Side-chain swaps in a nanobody against a chagasin domain protein

The target is a proteinase inhibitor I42 chagasin domain-containing protein from unclassified Spirochaetota: MEKTDAIQLKGMTNVTAAIGDEFVYSGVVHGSVGFTMSYQFDGDPAIEMTGETLEYFHPEKMKAGMKGADEATLTWKFKAVAAGKVTVHFIKEYRFKEESRETIKIIVK

The starting nanobody, numbered sequentially rather than by an antibody scheme: EVQLVESGGGLVQPGGSLRLSCAASDYTFSLYPMGWYRQAPGKGREFVAAINSGGDTKYADSVKGRFTISRDNSKNTVYLQMNSLRAEDTAVYYCAALGPYSTQPKYWGQGTQVTVSS

The two are predicted to dock like this:
């Protein structure tokens, strides 16, 4: 099985990619406190989400059932599946209110 | 696995009202944020409204002031009250269960048709 490097989207504004390229975006979440994250696509259906993972900052505290210990890094993986232009918005939320967003324009050739 | 069943769709005249229901089969319904999405012919599926376990809500700009999402955890049901309906609200409406960290749809219902036509 061959590894390919995924494009790190955080901090980017414009990305040009080929069909088959992979992307990652990560952010900090704390669901028990109401800090969540979402994404929106706008434009062509050029990319799709292929995976989601959580990595808790304190997995031992989570195993022990400690209240509020669920702060984590949420990571999404995406793949370019068709040529086109898509804008992706990564939205950080507190209790469903938008606190900030990061917007990245992707051209898939 | 969560099973979601929408009901309440139909044909309605412009300016009319309709109430959609989504019944969930899973005991843990009260833990999930829930949402409504819609898909018009020839278009992608778009966000309409969401409600979390604490009762916080969000709405797409196109439906603010006209649509109200609510939930009844004792009945494992989420509702979408749609008032002042317009032709552009015509779509298949889908209920979704969202993730508690990633507020993206995890489970989808099969959809209910809403048609706004004179």
């Amino acid at each position: 099985m061959e590894k390919t490097d995924a494009i790190q989207l955080k901090g980017m504004t414009n990305v040009t990619a080929a069909i088959g390229d992979e992307f990652v975006y990560s952010g900090v979440v704390h669901g028990s406190v109401g800090f969540t994250m979402s994404y929106q696509f706008d434009g062509d259906p050029a990319i799709e989400m292929t995976g989601e993972t959580l990595e808790y900052f304190h997995p031992e505290k989570m195993k022990a059932g400690m209240k509020g210990a669920d702060e984590a890094t949420l990571t999404w993986k995406f793949k370019a599946v068709a040529a086109g232009k898509v804008t992706v918005h990564f939205i950080k939320e507190y209790r469903f209110k938008e606190e900030s967003r990061e917007t990245i324009k992707i051209i898939v050739k | 696995e969560v099973q979601l069943v929408e009901s309440g769709g139909g044909l309605v005249q412009p300016g009319g009202s309709l109430r959609l229901s989504c019944a969930a089969s899973d005991y843990t319904f009260s833990l999930y944020p829930m949402g409504w999405y819609r898909q018009a012919p020839g278009k992608g599926r778009e966000f309409v409204a969401a409600i979390n376990s604490g009762g916080d809500t969000k709405y797409a700009d196109s439906v603010k002031g006209r649509f109200t999402i609510s939930r009844d955890n004792s009945k494992n049901t989420v509702y979408l009250q749609m008032n002042s309906l317009r032709a552009e609200d015509t779509a298949v409406y889908y209920c979704a269960a969202l993730g508690p960290y990633s507020t993206q749809p995890k489970y989808w219902g099969q959809g209910t048709q809403v048609t706004v036509s004179s």

All structures and outcomes here are computed, not measured, and real binding may differ.

The first candidate, Ser102 to Phe in the binder's CDR3, has far lower predicted affinity than the starting sequence. The serine hydrogen-bonds to target Glu52 and Trp76 and rests against Leu74 and Trp76. With phenylalanine, the model cannot place the binder reliably, which suggests that the ring is too large for this site.

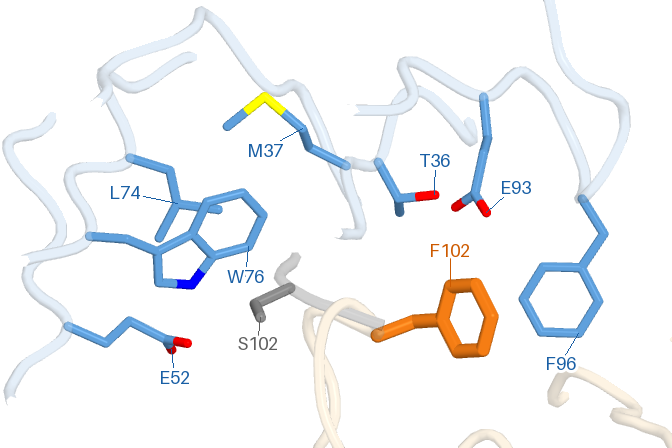
Ser102 to Phe is overlaid on the parent pose, with the old side chain gray, the new one orange and target residues, including Glu52, Leu74 and Trp76, blue. The close-ups each come from a single predicted structure, whose polar contacts are dashed; a bond that most other predictions lack is treated as absent in the text.

Per the model, Ser102 to Asp probably impairs recognition of the target. Aspartate puts a negative charge beside target Glu52, where serine offered a hydrogen bond. The likely repulsion seems to unsettle the binder's neighboring Thr103, which loses contacts with target Met37, Glu93 and Phe96.

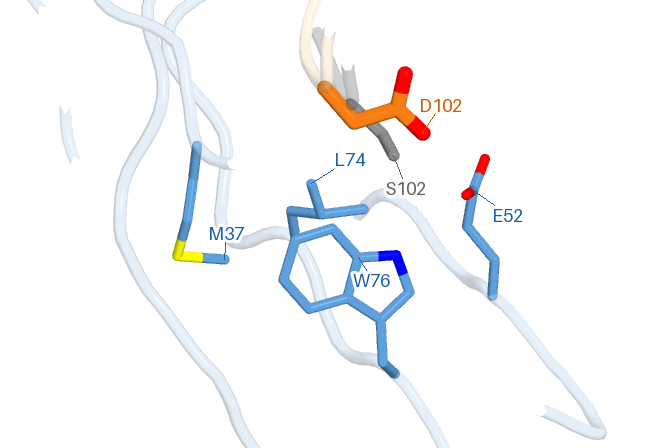
Ser102 to Asp is shown with target Met37, Glu52, Leu74 and Trp76.

Think of Ile51 to Glu, in CDR2, as a predicted upgrade to binding. Either side chain only grazes target Phe96, so the contacts do not explain the gain. This candidate becomes the parent sequence, the best so far, on which further swaps are made and judged.

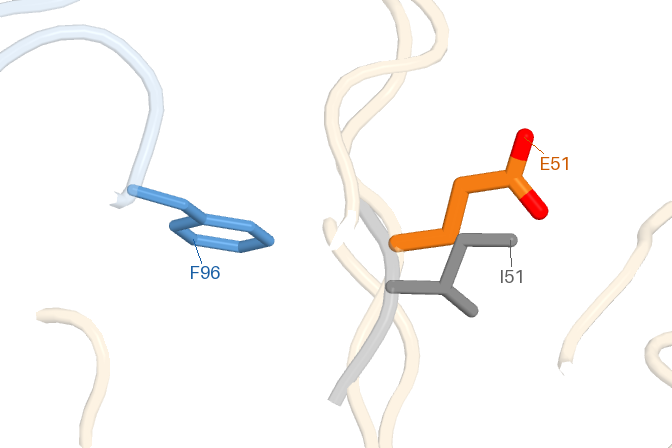
Ile51 to Glu is shown with target Phe96.

Consider Pro100 to Gly, in CDR3. Relative to the parent sequence, computed affinity is lowered. Both residues make only marginal contact with target Gly31 and Thr36. Glycine may leave the loop too flexible, raising the cost of holding its bound shape.

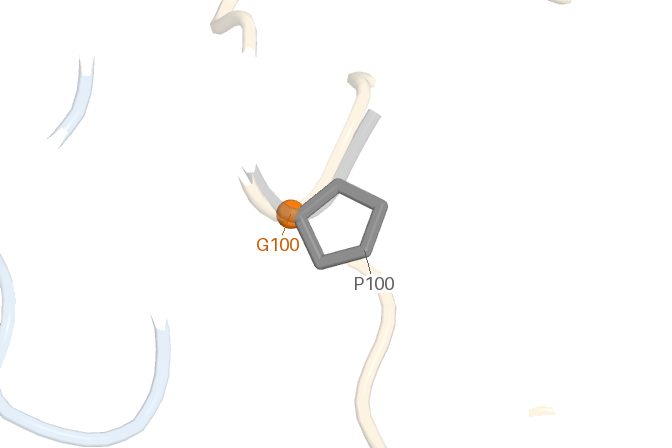
Pro100 to Gly is shown, with no target residue near enough to draw.

The candidate with Ser102 to Ile has far lower modelled affinity. In the parent sequence, serine bonds to target Glu52 and fits against Leu74 and Trp76, whereas isoleucine yields no dependable binding arrangement. Those hydrophobic neighbors apparently leave too little room for a branched side chain.

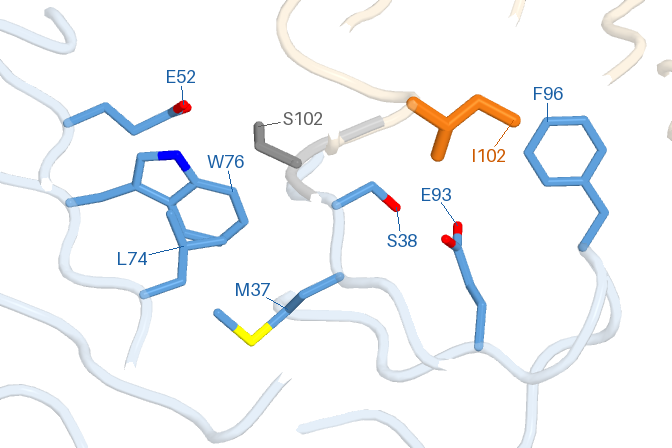
Ser102 to Ile is overlaid on the parent pose beside target Glu52, Leu74 and Trp76.

According to the model, Gln104 to Asn in CDR3 probably enhances recognition. Both amides lie against target Ser38 and Tyr39 and hydrogen-bond to the Tyr39 backbone. Asparagine, one methylene shorter, may make the same contacts while giving up less freedom of motion. Asn104 joins Glu51 in the parent sequence.

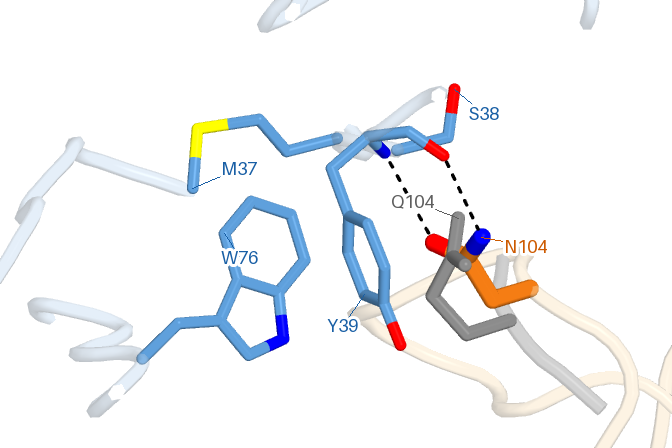
Gln104 to Asn is shown with target Ser38 and Tyr39.

Thr103 to Ile, also in CDR3, amounts to a large downgrade in predicted binding. Isoleucine keeps the contact with target Thr36 and the backbone pairing with Met37, and adds packing against Ser38 and Phe96. However, the hydrogen bond to target Glu93 disappears, and binder Pro33 loses touch with Phe96. The added packing seems not to repay placing a larger, nonpolar group beside a carboxylate.

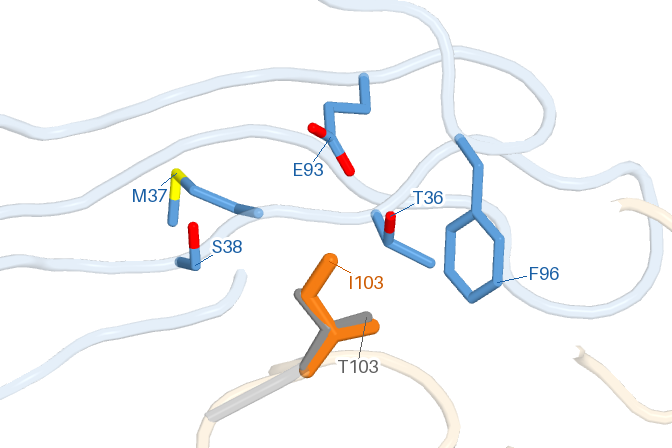
Thr103 to Ile is shown with target Thr36, Met37, Ser38, Glu93 and Phe96.

Consider Ala50 to Glu, in CDR2. Expected affinity falls far below that of the parent sequence. The alanine methyl sits against target Phe96, and with glutamate the model finds no convincing complex. A long, charged side chain is probably ill suited to this close aromatic contact.

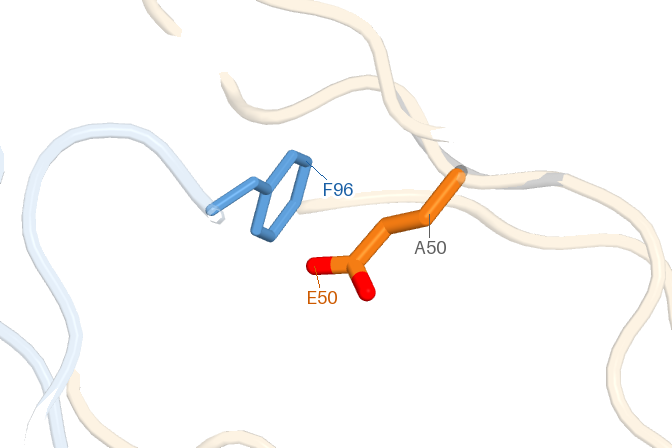
Ala50 to Glu is overlaid on the parent pose beside target Phe96.

The candidate carrying Asn104 to Tyr has much lower predicted affinity. Asparagine lies along target Ser38 and Tyr39 and bonds to the latter's backbone, while tyrosine leaves the binder's placement uncertain. This stretch of strand appears to accommodate an amide far more readily than a bulky ring.

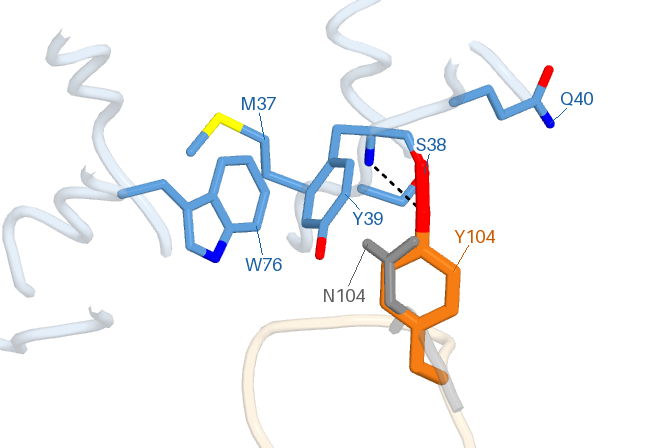
Asn104 to Tyr is shown with target Ser38, Tyr39 and Gln40.

Per the model, Tyr101 to Lys in CDR3 probably impairs recognition severely. The tyrosine touches target Val29, Gly31, Leu54, Tyr56 and Asp70, hydrogen-bonds to the last two, and pairs its backbone with Met37. Lysine gives no reliable pose. Its charge could in principle suit Asp70, but a thin, flexible chain presumably cannot replace the broad ring.

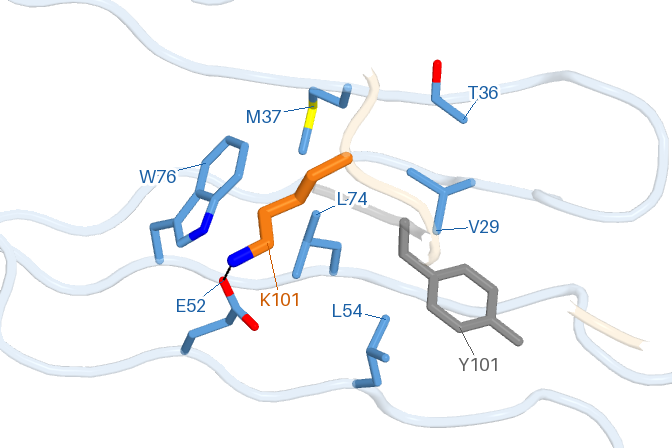
Tyr101 to Lys is shown with target Val29, Met37, Glu52 and Leu54.

Think of Ser102 to Ala as an upgrade to modelled binding. The hydrogen bond to target Glu52 is lost, but alanine meets both Leu74 and Trp76, where this parent's serine meets only Trp76. Elsewhere, binder Lys58 gains a salt bridge to target Glu93, binder Thr103 loses its bond to that glutamate, and binder Pro33 leaves target Phe96. Small size seems to matter more at position 102 than a hydroxyl, and Ala102 is carried forward.

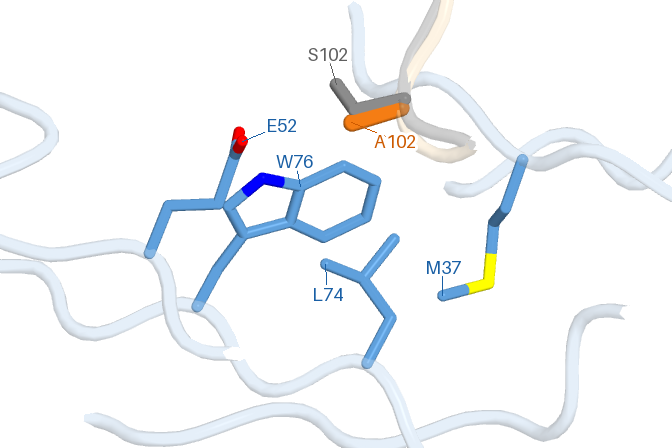
Ser102 to Ala is shown with target Glu52, Leu74 and Trp76.

Consider Asp56 to Ile, in CDR2. Against the new parent sequence, predicted affinity is lowered. Isoleucine still leans on target Arg95 but cannot form the aspartate's salt bridge to it, and the bridge from binder Lys58 to target Glu93 also goes. Binder Pro33 and Thr103 regain contacts, apparently too little to offset the lost charge pairing.

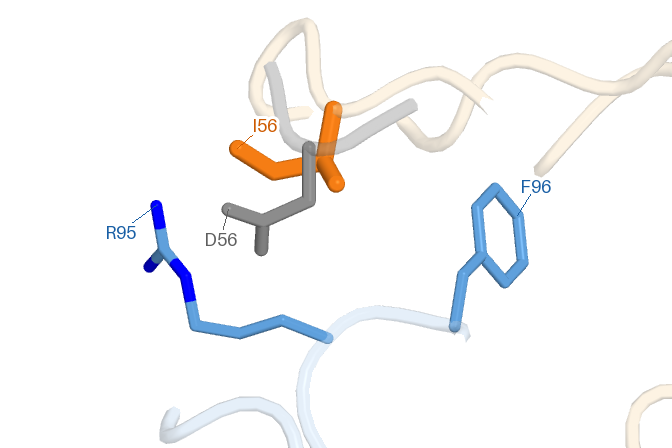
Asp56 to Ile is shown with target Arg95 and Phe96.

The candidate with Lys58 to Asn, in CDR2, has lower computed affinity. Asparagine preserves the contact with target Phe96 but gives up the salt bridge to Glu93. Binder Thr103 picks up hydrogen bonds to target Glu93 and the Met37 backbone, and binder Pro33 reaches Phe96, yet these seem a poor exchange for the positive charge.

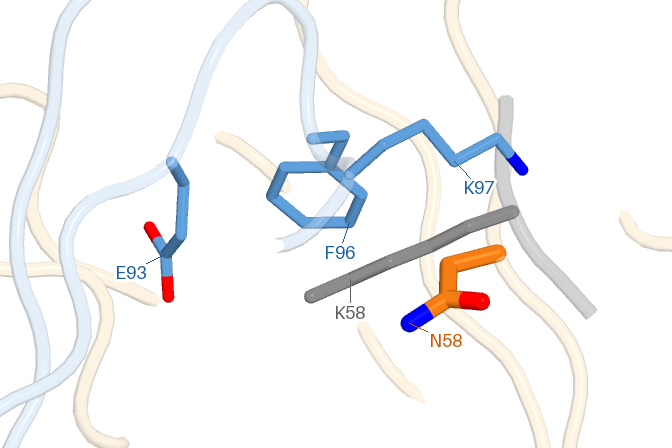
Lys58 to Asn is shown with target Glu93, Phe96 and Lys97.

In the model, Asn52 to Asp in CDR2 probably leaves recognition intact. The two side chains are nearly the same shape and both rest on target Phe96, suggesting that shape counts for more than charge here. The parent sequence keeps asparagine.

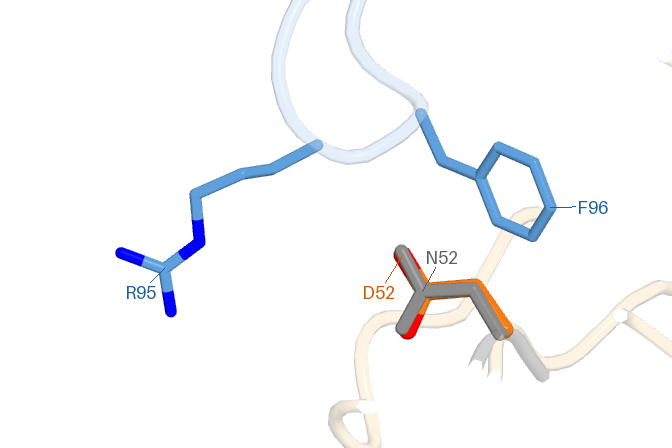
Asn52 to Asp is shown with target Arg95 and Phe96.

Ala50 to Ile is best read as a major downgrade to expected binding. Isoleucine still contacts target Phe96, but over in CDR3, binder Ala102 parts from target Leu74. Extra bulk may shift how the binder sits. Since glutamate also fares badly here, size is the likely common cause.

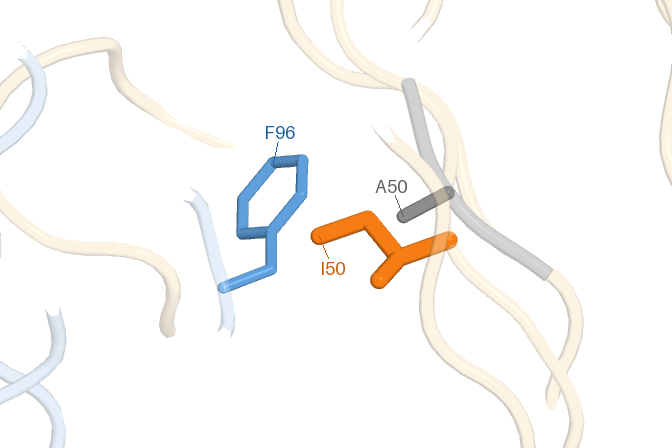
Ala50 to Ile is shown with target Phe96.

Consider Asn52 to Pro. Relative to the parent sequence, modelled affinity is greatly lowered. Contact with target Phe96 persists, but binder Asp56 loses its packing against target Arg95, and binder Lys58 its salt bridge to Glu93. New contacts from binder Leu98, Tyr101 and Thr103 do not compensate. Proline's constrained backbone may distort CDR2.

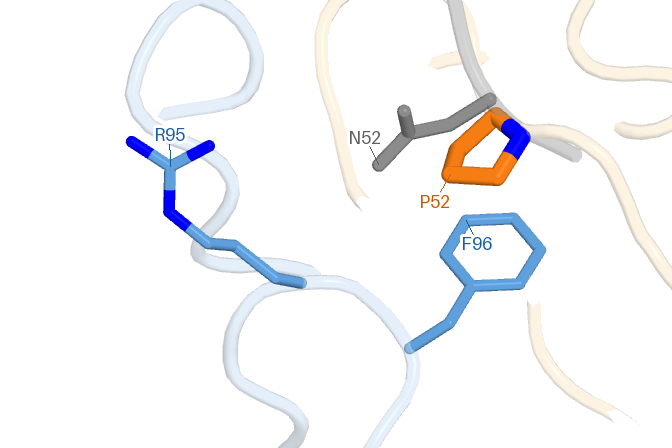
Asn52 to Pro is shown with target Arg95 and Phe96.

The candidate with Pro100 to Ser has predicted affinity similar to that of the parent sequence, which retains proline. Serine likewise only brushes target Gly31 and Thr36. The proline ring thus appears dispensable, and the earlier loss may reflect glycine's unusual freedom.

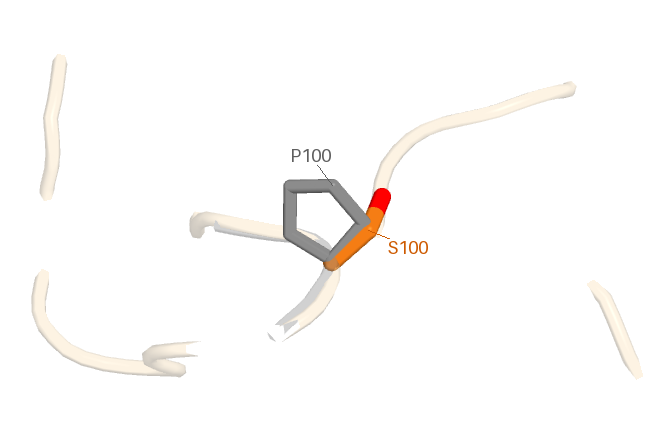
Pro100 to Ser is shown, with no target residue near enough to draw.

Per the model, Tyr101 to Arg probably weakens recognition drastically. The parent's tyrosine nestles among target Val29, Gly31, Leu54 and Asp70 and hydrogen-bonds to Asp70, whereas arginine produces no trustworthy complex. As with lysine, a long cation seems unable to stand in for an aromatic ring on this partly hydrophobic surface.

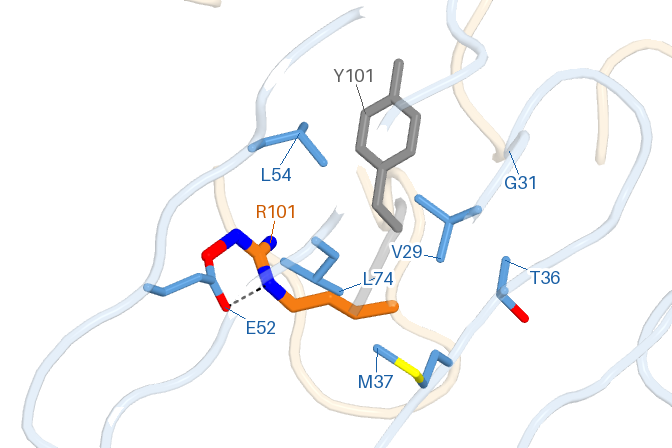
Tyr101 to Arg is shown with target Val29, Gly31, Met37 and Leu54.

Think of Lys106 to Arg, in CDR3, as a neutral swap for predicted binding. Either residue forms a salt bridge with target Glu52, so the shape of the cation seems to matter little. Lysine stays.

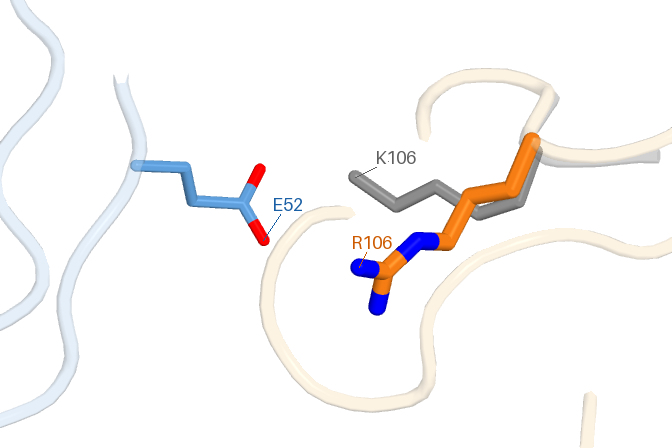
Lys106 to Arg is shown with target Glu52.

The best design overall combines Ile51 to Glu, Ser102 to Ala and Gln104 to Asn. Its interface is modelled with confidence, and it is predicted to bind far better than the starting nanobody.

Its sequence is: EVQLVESGGGLVQPGGSLRLSCAASDYTFSLYPMGWYRQAPGKGREFVAAENSGGDTKYADSVKGRFTISRDNSKNTVYLQMNSLRAEDTAVYYCAALGPYATNPKYWGQGTQVTVSS

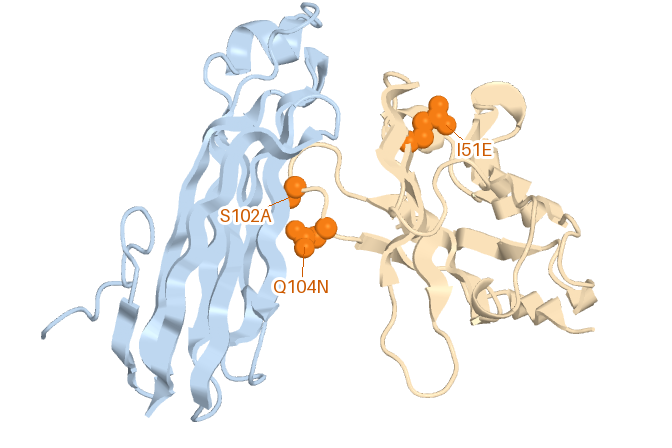
The whole final complex shows the target in pale blue, the binder in pale orange and the side chains that differ from the start as orange spheres.

The predictions favor a CDR3 that fits closely along the target strand from Thr36 to Tyr39, with binder positions 101 and 103 pairing backbone to backbone with Met37. They prefer tyrosine at 101, covering target Val29 and Leu54 and bonding to Asp70, and a very small residue at 102, best of all alanine among those tried, against Leu74 and Trp76. Compact polar residues suit the next two positions, threonine at 103 and asparagine at 104, while either lysine or arginine at 106 pairs with target Glu52.

In CDR2, the predictions favor a small alanine at 50 and asparagine or aspartate at 52 against target Phe96, an acid at 56 for target Arg95, and lysine at 58 for target Glu93. Glutamate at 51 is also preferred, for no evident structural reason. They disfavor added bulk at binder positions 50, 102, 103 and 104, an acid facing target Glu52, a cation in place of Tyr101, glycine at 100, proline at 52, and removal of the charge at 56 or 58.